# Nanobody substitutions against MoeZ

The target is the probable adenylyltransferase/sulfurtransferase MoeZ from the Terrabacteria group, possibly a single domain of it.

Target sequence: MLFKKIPSIKWSELKDDDFIIDVREPYEFEAFHAKGAKNIPLGQIRKFNTNKRVYVTCQSGMRSKLAVKILRANGIDAINIKGGMMKYYTK

Starting nanobody (VHH): EVQLVESGGGLVQPGGSLRLSCAASGFTFSNYVMSWVRQAPGKGLEWIGTISTGGSTSYNPSLKSLVTISRDNSKNTLYLQMNSLRAEDTATYYCAAFGDDEYSDDPYDISYWGQGTTVTVSS

A model of the two together, with the target as the first chain:
Amino acid sequence: MLFKKIPSIKWSELKDDDFIIDVREPYEFEAFHAKGAKNIPLGQIRKFNTNKRVYVTCQSGMRSKLAVKILRANGIDAINIKGGMMKYYTK
Amino acid sequence: EVQLVESGGGLVQPGGSLRLSCAASGFTFSNYVMSWVRQAPGKGLEWIGTISTGGSTSYNPSLKSLVTISRDNSKNTLYLQMNSLRAEDTATYYCAAFGDDEYSDDPYDISYWGQGTTVTVSS
């Protein structure tokens, strides 16, 4: 319980059909979001269930790290996307 | 050695208030985003709220009216004020620290967690 490694990858390592969850609030998601992403706000993430691997984003990467911890504690195979949406459009 | 130690838990009556503290050591506290998370018996972890390095807060909307998070960087301490407590607020409460390591090439990020403090709301 002292520290935890949070599995993480970069946007460049994702495949087109990887399952992306965005834990930002709906107004943030509606403004813009990654192609194909689903919005599950962080306050609701503990009830989310899936048997697929999920890749989790937020704005800067901080909320998504916490979401990954919550999901993995519930047995879900969750991975953080480094840097969140701030890194999504770095072209 | 990084340590986060929660305190202030205990037995409280319904309708009561409680302030939890999280004492941090072994890192530069002012550089870390801090969060409170709780786990009720038999339930998953539930996010309570987060406070940025600059003091901006965000909260789980379902809890926003009941809780206030603050930090005192001069004392390396994070606080959770809880009001109008109900039996459903019975849980172990954890603080967690998140550093500024988002640009690393490592296939993981690091977070630090306390051991928790238990709050029981019962008449």

The site combines a strand edge with a helical face. The binder's CDR3 loop pairs with the backbone of target K4, I6 and S8, and its aspartates form salt bridges with target K10, K65 and K82. Binder framework residues V37, L45, W47 and W113 cover the helical patch around target L66 and I70. Numbering is sequential along each chain and follows no antibody scheme.

All structures and outcomes here are computed predictions, and none has been tested experimentally. Each mutant is compared with its parent, the best design so far.

## Mutant 1: D101->K

With D101->K in CDR3, the nanobody is expected to be a weaker binder, and the parent stays. Binder D101 forms a salt bridge with target K65, whereas lysine finds no lasting partner, plausibly because like charges repel. The backbone hydrogen bond from binder Y108 to target K82 also disappears.

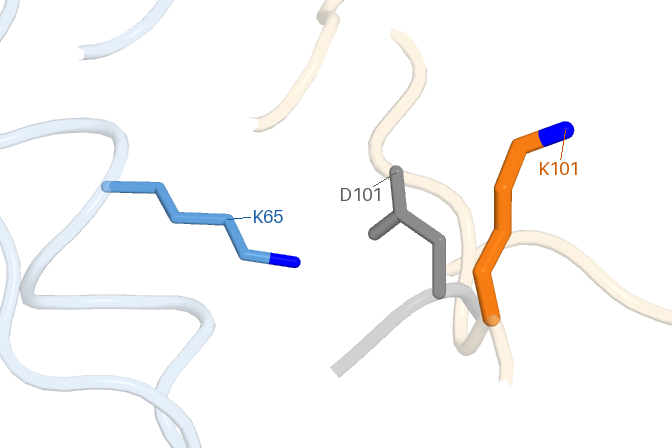
D101->K beside target K65, with the old side chain in gray, the new one in orange and the target residue in blue. In every panel, a dashed line is a polar contact in that particular model; a bond that most other predictions lack is treated as absent in the text.

## Mutant 2: E102->Y

E102->Y in CDR3 is expected to give a stronger binder, which becomes the parent. The glutamate has no consistent contact, while tyrosine lies against target K82, G83 and K87. Its ring probably suits the flat surface at the glycine and the lysines' hydrocarbon stems. Binder G99, D101 and Y108 gain backbone hydrogen bonds to target K65, K82 and S8, respectively, although binder Y103 loses its packing against target K87.

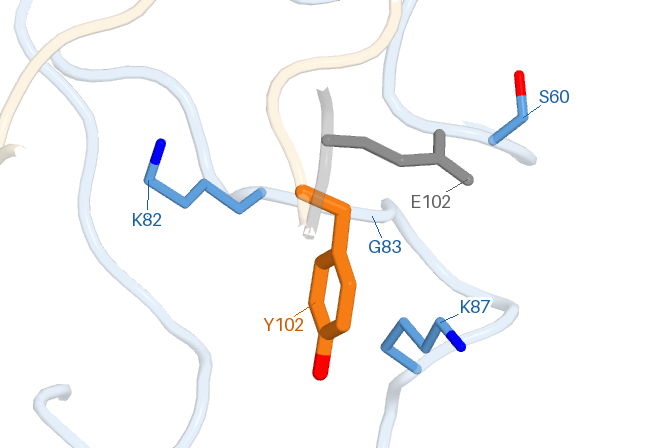
E102->Y with target S60, K82, G83 and K87.

## Mutant 3: P107->D

Predicted binding is essentially unchanged by P107->D in CDR3, so the parent is retained. Proline and aspartate both form a main-chain hydrogen bond with target S8, an interaction that does not directly involve the side chain.

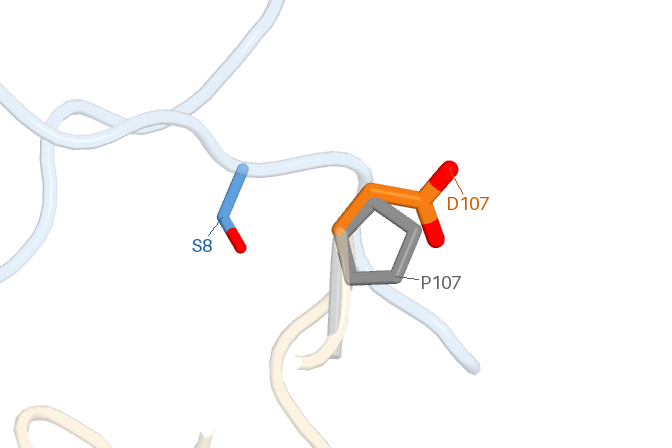
P107->D next to target S8.

## Mutant 4: S104->P

The CDR3 mutant S104->P is expected to be a much weaker binder and is dropped. Binder S104 only grazes target K10 and K82, yet the mutant cannot be placed reliably on the target. Proline restricts the backbone and removes an amide hydrogen, so it may distort the loop, but no contacts are available to confirm this.

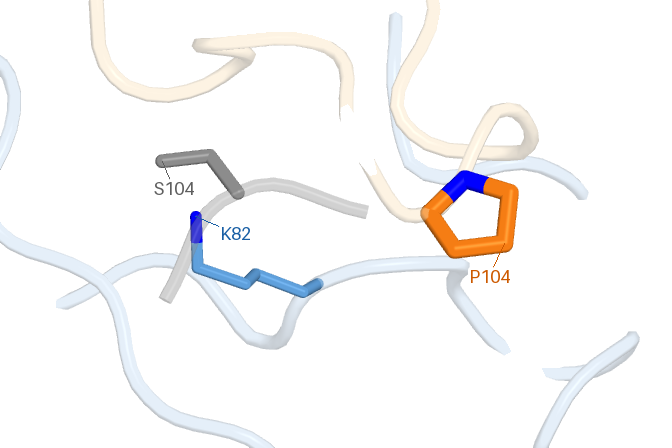
S104->P near target K82, with the mutant laid onto the parent's pose.

## Mutant 5: P107->D and I110->R

Together, P107->D and I110->R in CDR3 yield what is expected to be a stronger binder, and both carry forward. Binder position 107 keeps its backbone bond to target S8. Binder I110 rests against target F3 and K5, and arginine retains only F3. Nearby, binder Y108 gains packing against target F3, and binder S111 adds packing against target I6 and a hydrogen bond to the target K4 backbone. Binder W113 loses its backbone bond to target L2.

Since P107->D alone is neutral, the arginine seems to make the difference, perhaps in cooperation with D107, by letting its neighbours settle along the strand.

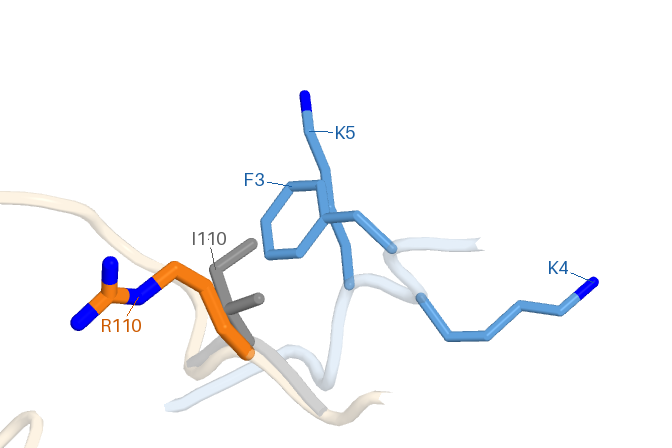
I110->R with target F3, K4 and K5.

## Mutant 6: D101->N and Y102->E

A much weaker binder is expected from D101->N with Y102->E, and neither is kept. Neutral N101 only brushes target K65 and K82, losing the aspartate's salt bridge and backbone bond. Binder E102 keeps packing against target K87 and adds a salt bridge there, but gives up target K82 and G83. Backbone bonds also vanish from binder V2 to target M1 and from binder Y108 to target S8 and K82. The new charge pair apparently cannot offset these losses.

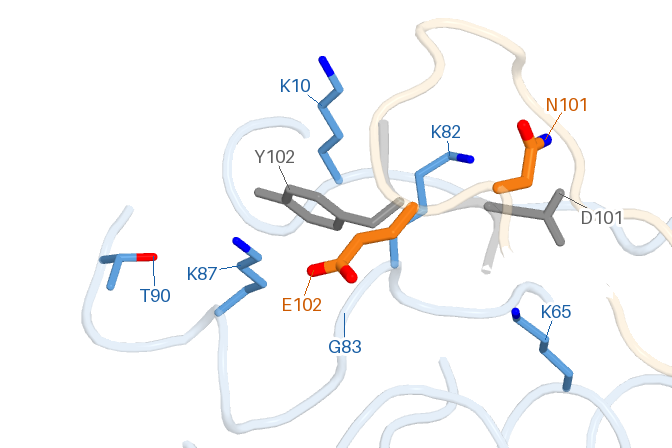
D101->N and Y102->E among target K10, K65, K82, G83, K87 and T90.

## Mutant 7: Y102->E and S111->R

Pairing Y102->E with S111->R in CDR3 is also expected to make a much weaker binder, so the parent stands. In the parent, Y102 covers target K82, G83 and K87, while S111 bonds to the target K4 backbone and sits against target I6. The mutant has no dependable modelled pose. Arginine may be too bulky for the serine's place, though this pair does not isolate its effect.

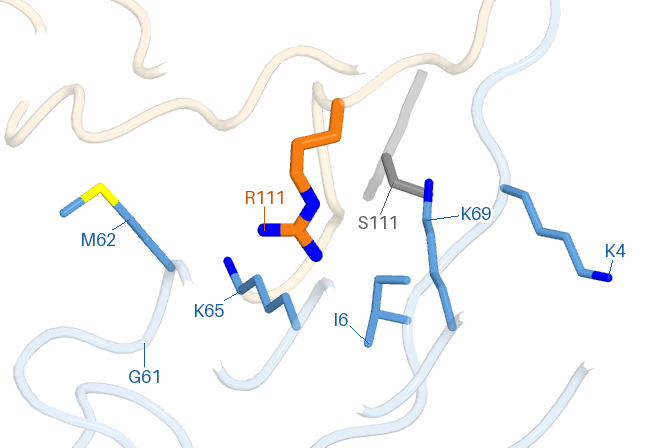
S111->R with target K4, I6, G61, M62, K65 and K69.

## Mutant 8: Y102->E

On its own, Y102->E is expected to produce a weaker binder and is not adopted. The tyrosine's packing against target K82, G83 and K87 shrinks to a glancing contact with G83 and K87. This supports a role for the ring and suggests that the accompanying substitutions contribute to the larger losses in mutants 6 and 7.

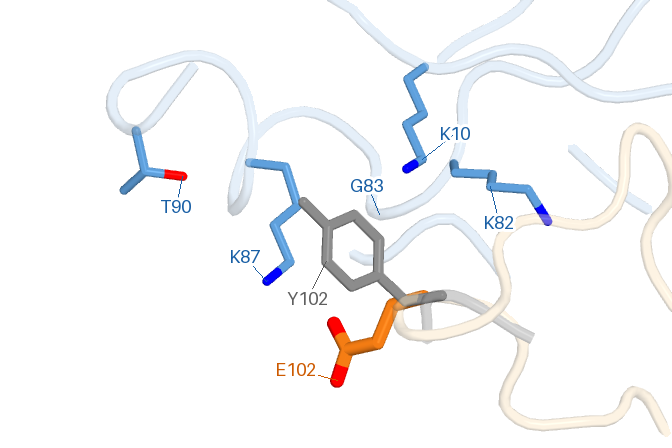
Y102->E with target K10, K82, G83, K87 and T90.

## Mutant 9: Y103->E

The CDR3 mutant Y103->E is expected to bind about as well as the parent, which stays. Binder Y103 has only marginal contact with target K87, and glutamate makes no steady contact, so little packing seems to be at stake. Backbone bonds from binder V2 to target M1 and from binder D106 to target K82 disappear without evident cost.

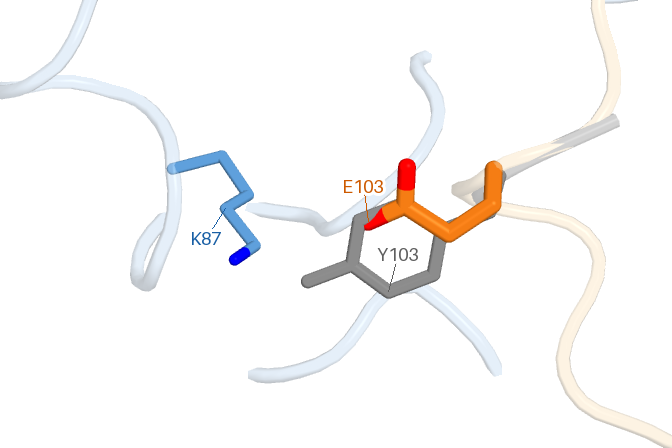
Y103->E near target K87.

## Mutant 10: D101->Q

D101->Q is expected to leave a much weaker binder and is set aside. Glutamine keeps neither the salt bridge to target K65 nor the backbone bond to target K82. The losses spread to the bonds from binder G99 to target K65 and binder V2 to target M1, and to binder Y102's packing against target G83. Taken with D101->K, this suggests that the aspartate anchors the surrounding loop.

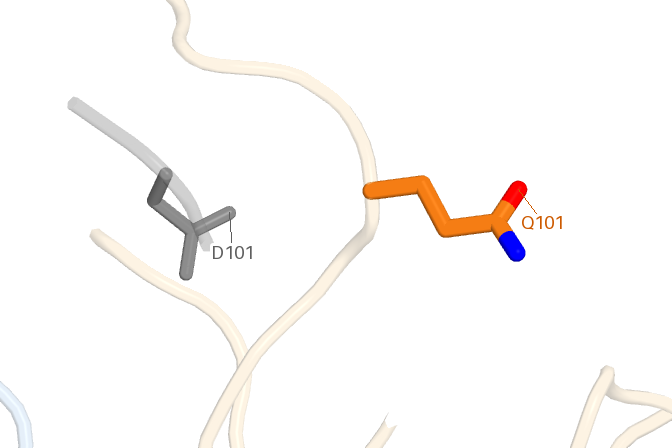
D101->Q with the parent laid onto the mutant's pose, where no target residue is close enough to be drawn.

## Mutant 11: D109->Q and Y112->V

With D109->Q and Y112->V in CDR3, the expectation is a much weaker binder, and both are discarded. The parent's D109 pairs with the target I6 backbone, hydrogen-bonds to target S8 and N80, lies against target K65 and forms a salt bridge with target K82. Its Y112 meets target F3. No trustworthy pose emerges for the mutant. Losing the charge, the aromatic ring or both could be responsible.

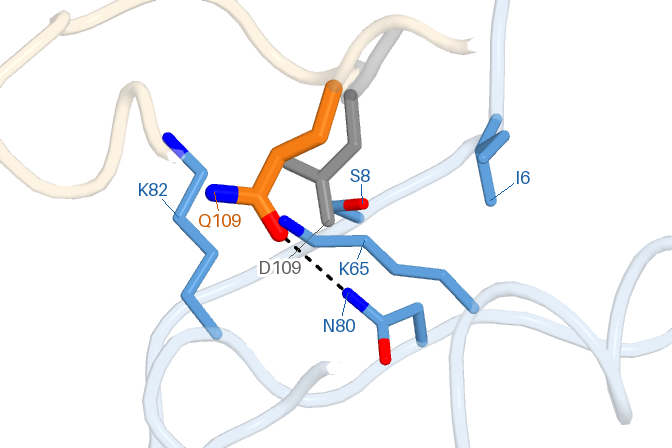
D109->Q among target I6, S8, K65, N80 and K82.

## Mutant 12: D107->T and R110->Q

The mutant carrying D107->T and R110->Q is expected to be a much weaker binder, leaving the parent in place. Threonine loses the backbone bond to target S8 and hardly reaches that residue. Glutamine gives up the arginine's packing against target F3 and merely skims target K4 and K65. Binder V2, Y102 and Y108 lose contacts with target M1, G83 and F3, respectively. The loop appears to loosen, but neither substitution can be singled out.

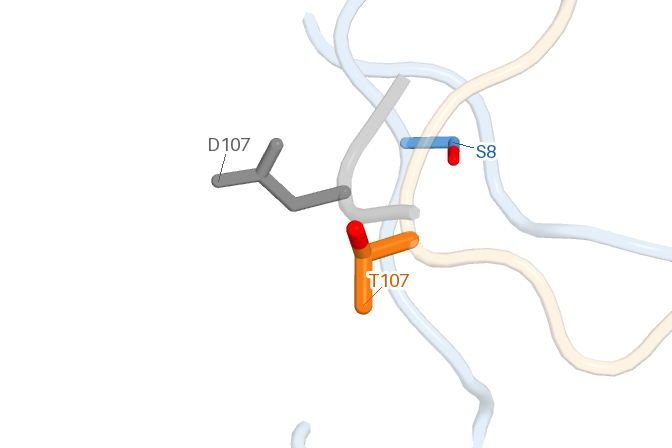
D107->T beside target S8.

## Mutant 13: Y102->E and D107->P

Restoring starting residues through Y102->E and D107->P is expected to give a much weaker binder, so the parent continues. Binder E102 trades the ring's packing for faint contact with target K82, while binder P107 keeps and extends the backbone bonding to target S8. Binder Y103 moves against target K10, K82 and K87, but binder V2, D101 and Y108 lose contacts with target M1, K82 and F3, respectively. The loss exceeds that of Y102->E alone, hinting that D107 matters once R110 is present, although its own contacts do not explain why.

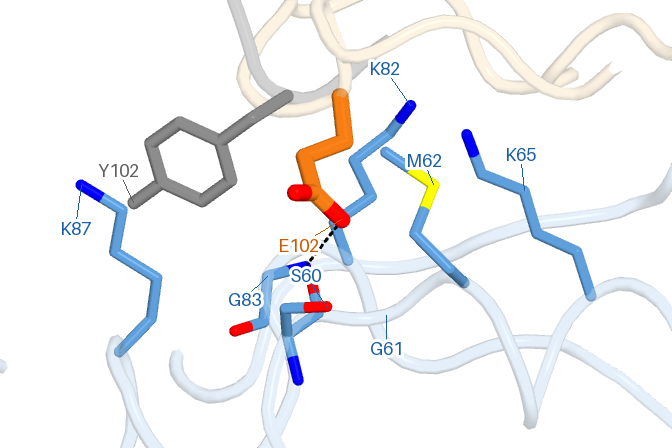
Y102->E with target S60, G61, M62, K65, K82, G83 and K87.

## Mutant 14: S58->D

S58->D in CDR2 makes no appreciable difference to predicted binding and is not carried forward. Serine has no regular partner, and aspartate only just reaches target R63. The charges are complementary, but no salt bridge forms.

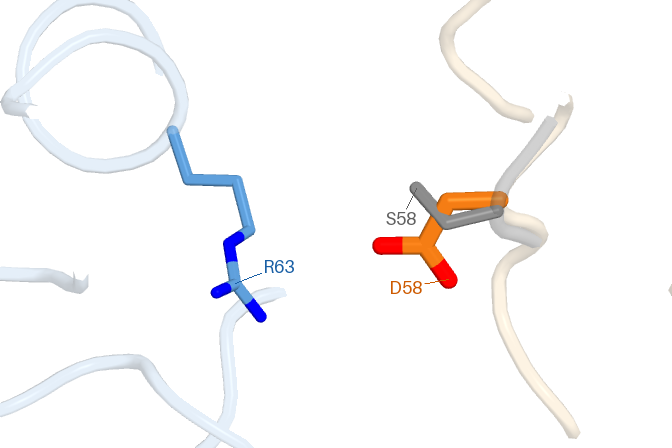
S58->D near target R63.

## Mutant 15: T50->M

A stronger binder is expected from T50->M in CDR2, and this mutant becomes the parent. Threonine makes no persistent contact, whereas methionine nestles against target M62, R63 and L66. The longer, flexible, nonpolar side chain probably fills space that threonine cannot reach, extending the hydrophobic contact made by the framework.

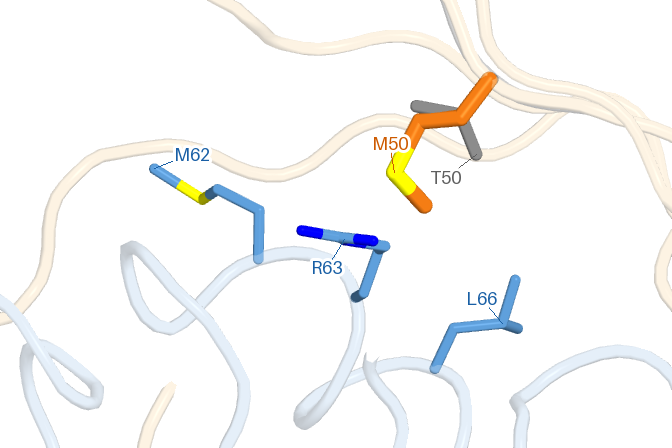
T50->M with target M62, R63 and L66.

## Mutant 16: M50->Y and Y102->N

Combining M50->Y with Y102->N is expected to make a much weaker binder, and the parent is kept. Binder Y50 still meets target M62 and R63 but misses L66, which also loses binder V37 and W113 while gaining binder S35. Binder N102 hydrogen-bonds to the backbone of target S60 and G83 and stays against G83, but loses the parent's packing against target K10, K82 and K87.

Binder D101 gains packing against target K65, and binder D105 gains a salt bridge to target K10, apparently without making up the difference. A rigid ring at position 50 may disturb the framework fit, or asparagine may cover too little surface. The effects cannot be separated here.

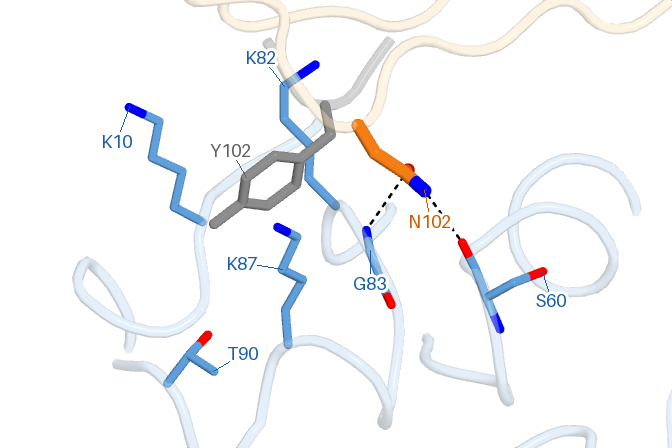
Y102->N with target K10, S60, K82, G83, K87 and T90.

## The resulting design

The best design overall is mutant 15, which carries T50->M, E102->Y, P107->D and I110->R. It is expected to be a much stronger binder than the starting nanobody, and its interface is modelled with confidence.

Final sequence: EVQLVESGGGLVQPGGSLRLSCAASGFTFSNYVMSWVRQAPGKGLEWIGMISTGGSTSYNPSLKSLVTISRDNSKNTLYLQMNSLRAEDTATYYCAAFGDDYYSDDDYDRSYWGQGTTVTVSS

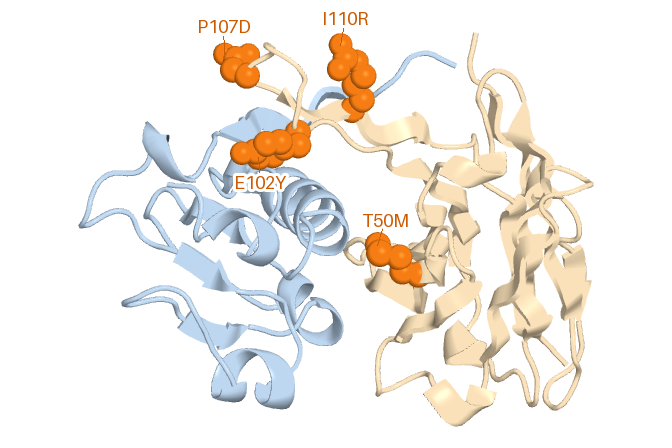
The whole final complex, with the target in pale blue, the binder in pale orange and side chains that differ from the start as orange spheres.

## What this target wants from a binder

The predictions favor a CDR3 that runs along the target strand, with binder D107, D109 and S111 pairing with the backbone of target S8, I6 and K4. Binder Y108, R110 and Y112 gather around target F3, and R110 is favored in the company of D107.

Acidic side chains are favored where they have a specific partner: binder D101 with target K65, D109 with target K82, and the unvaried E46 with target R46. Negative charge at peripheral binder positions 58 and 103 brings no predicted gain. At binder position 102, tyrosine lying across target K82, G83 and K87 is preferred to glutamate, despite the surrounding lysines.

On the helical face, the predictions favor a flexible, nonpolar methionine at binder position 50, joining binder V37, W47, F98 and W113 around target L66.

They argue against replacing binder D101, removing the Y102 ring or putting proline at position 104. S111->R, D109->Q, Y112->V, D107->T, R110->Q and M50->Y also warrant caution, although each appears only in a paired substitution with much weaker predicted binding.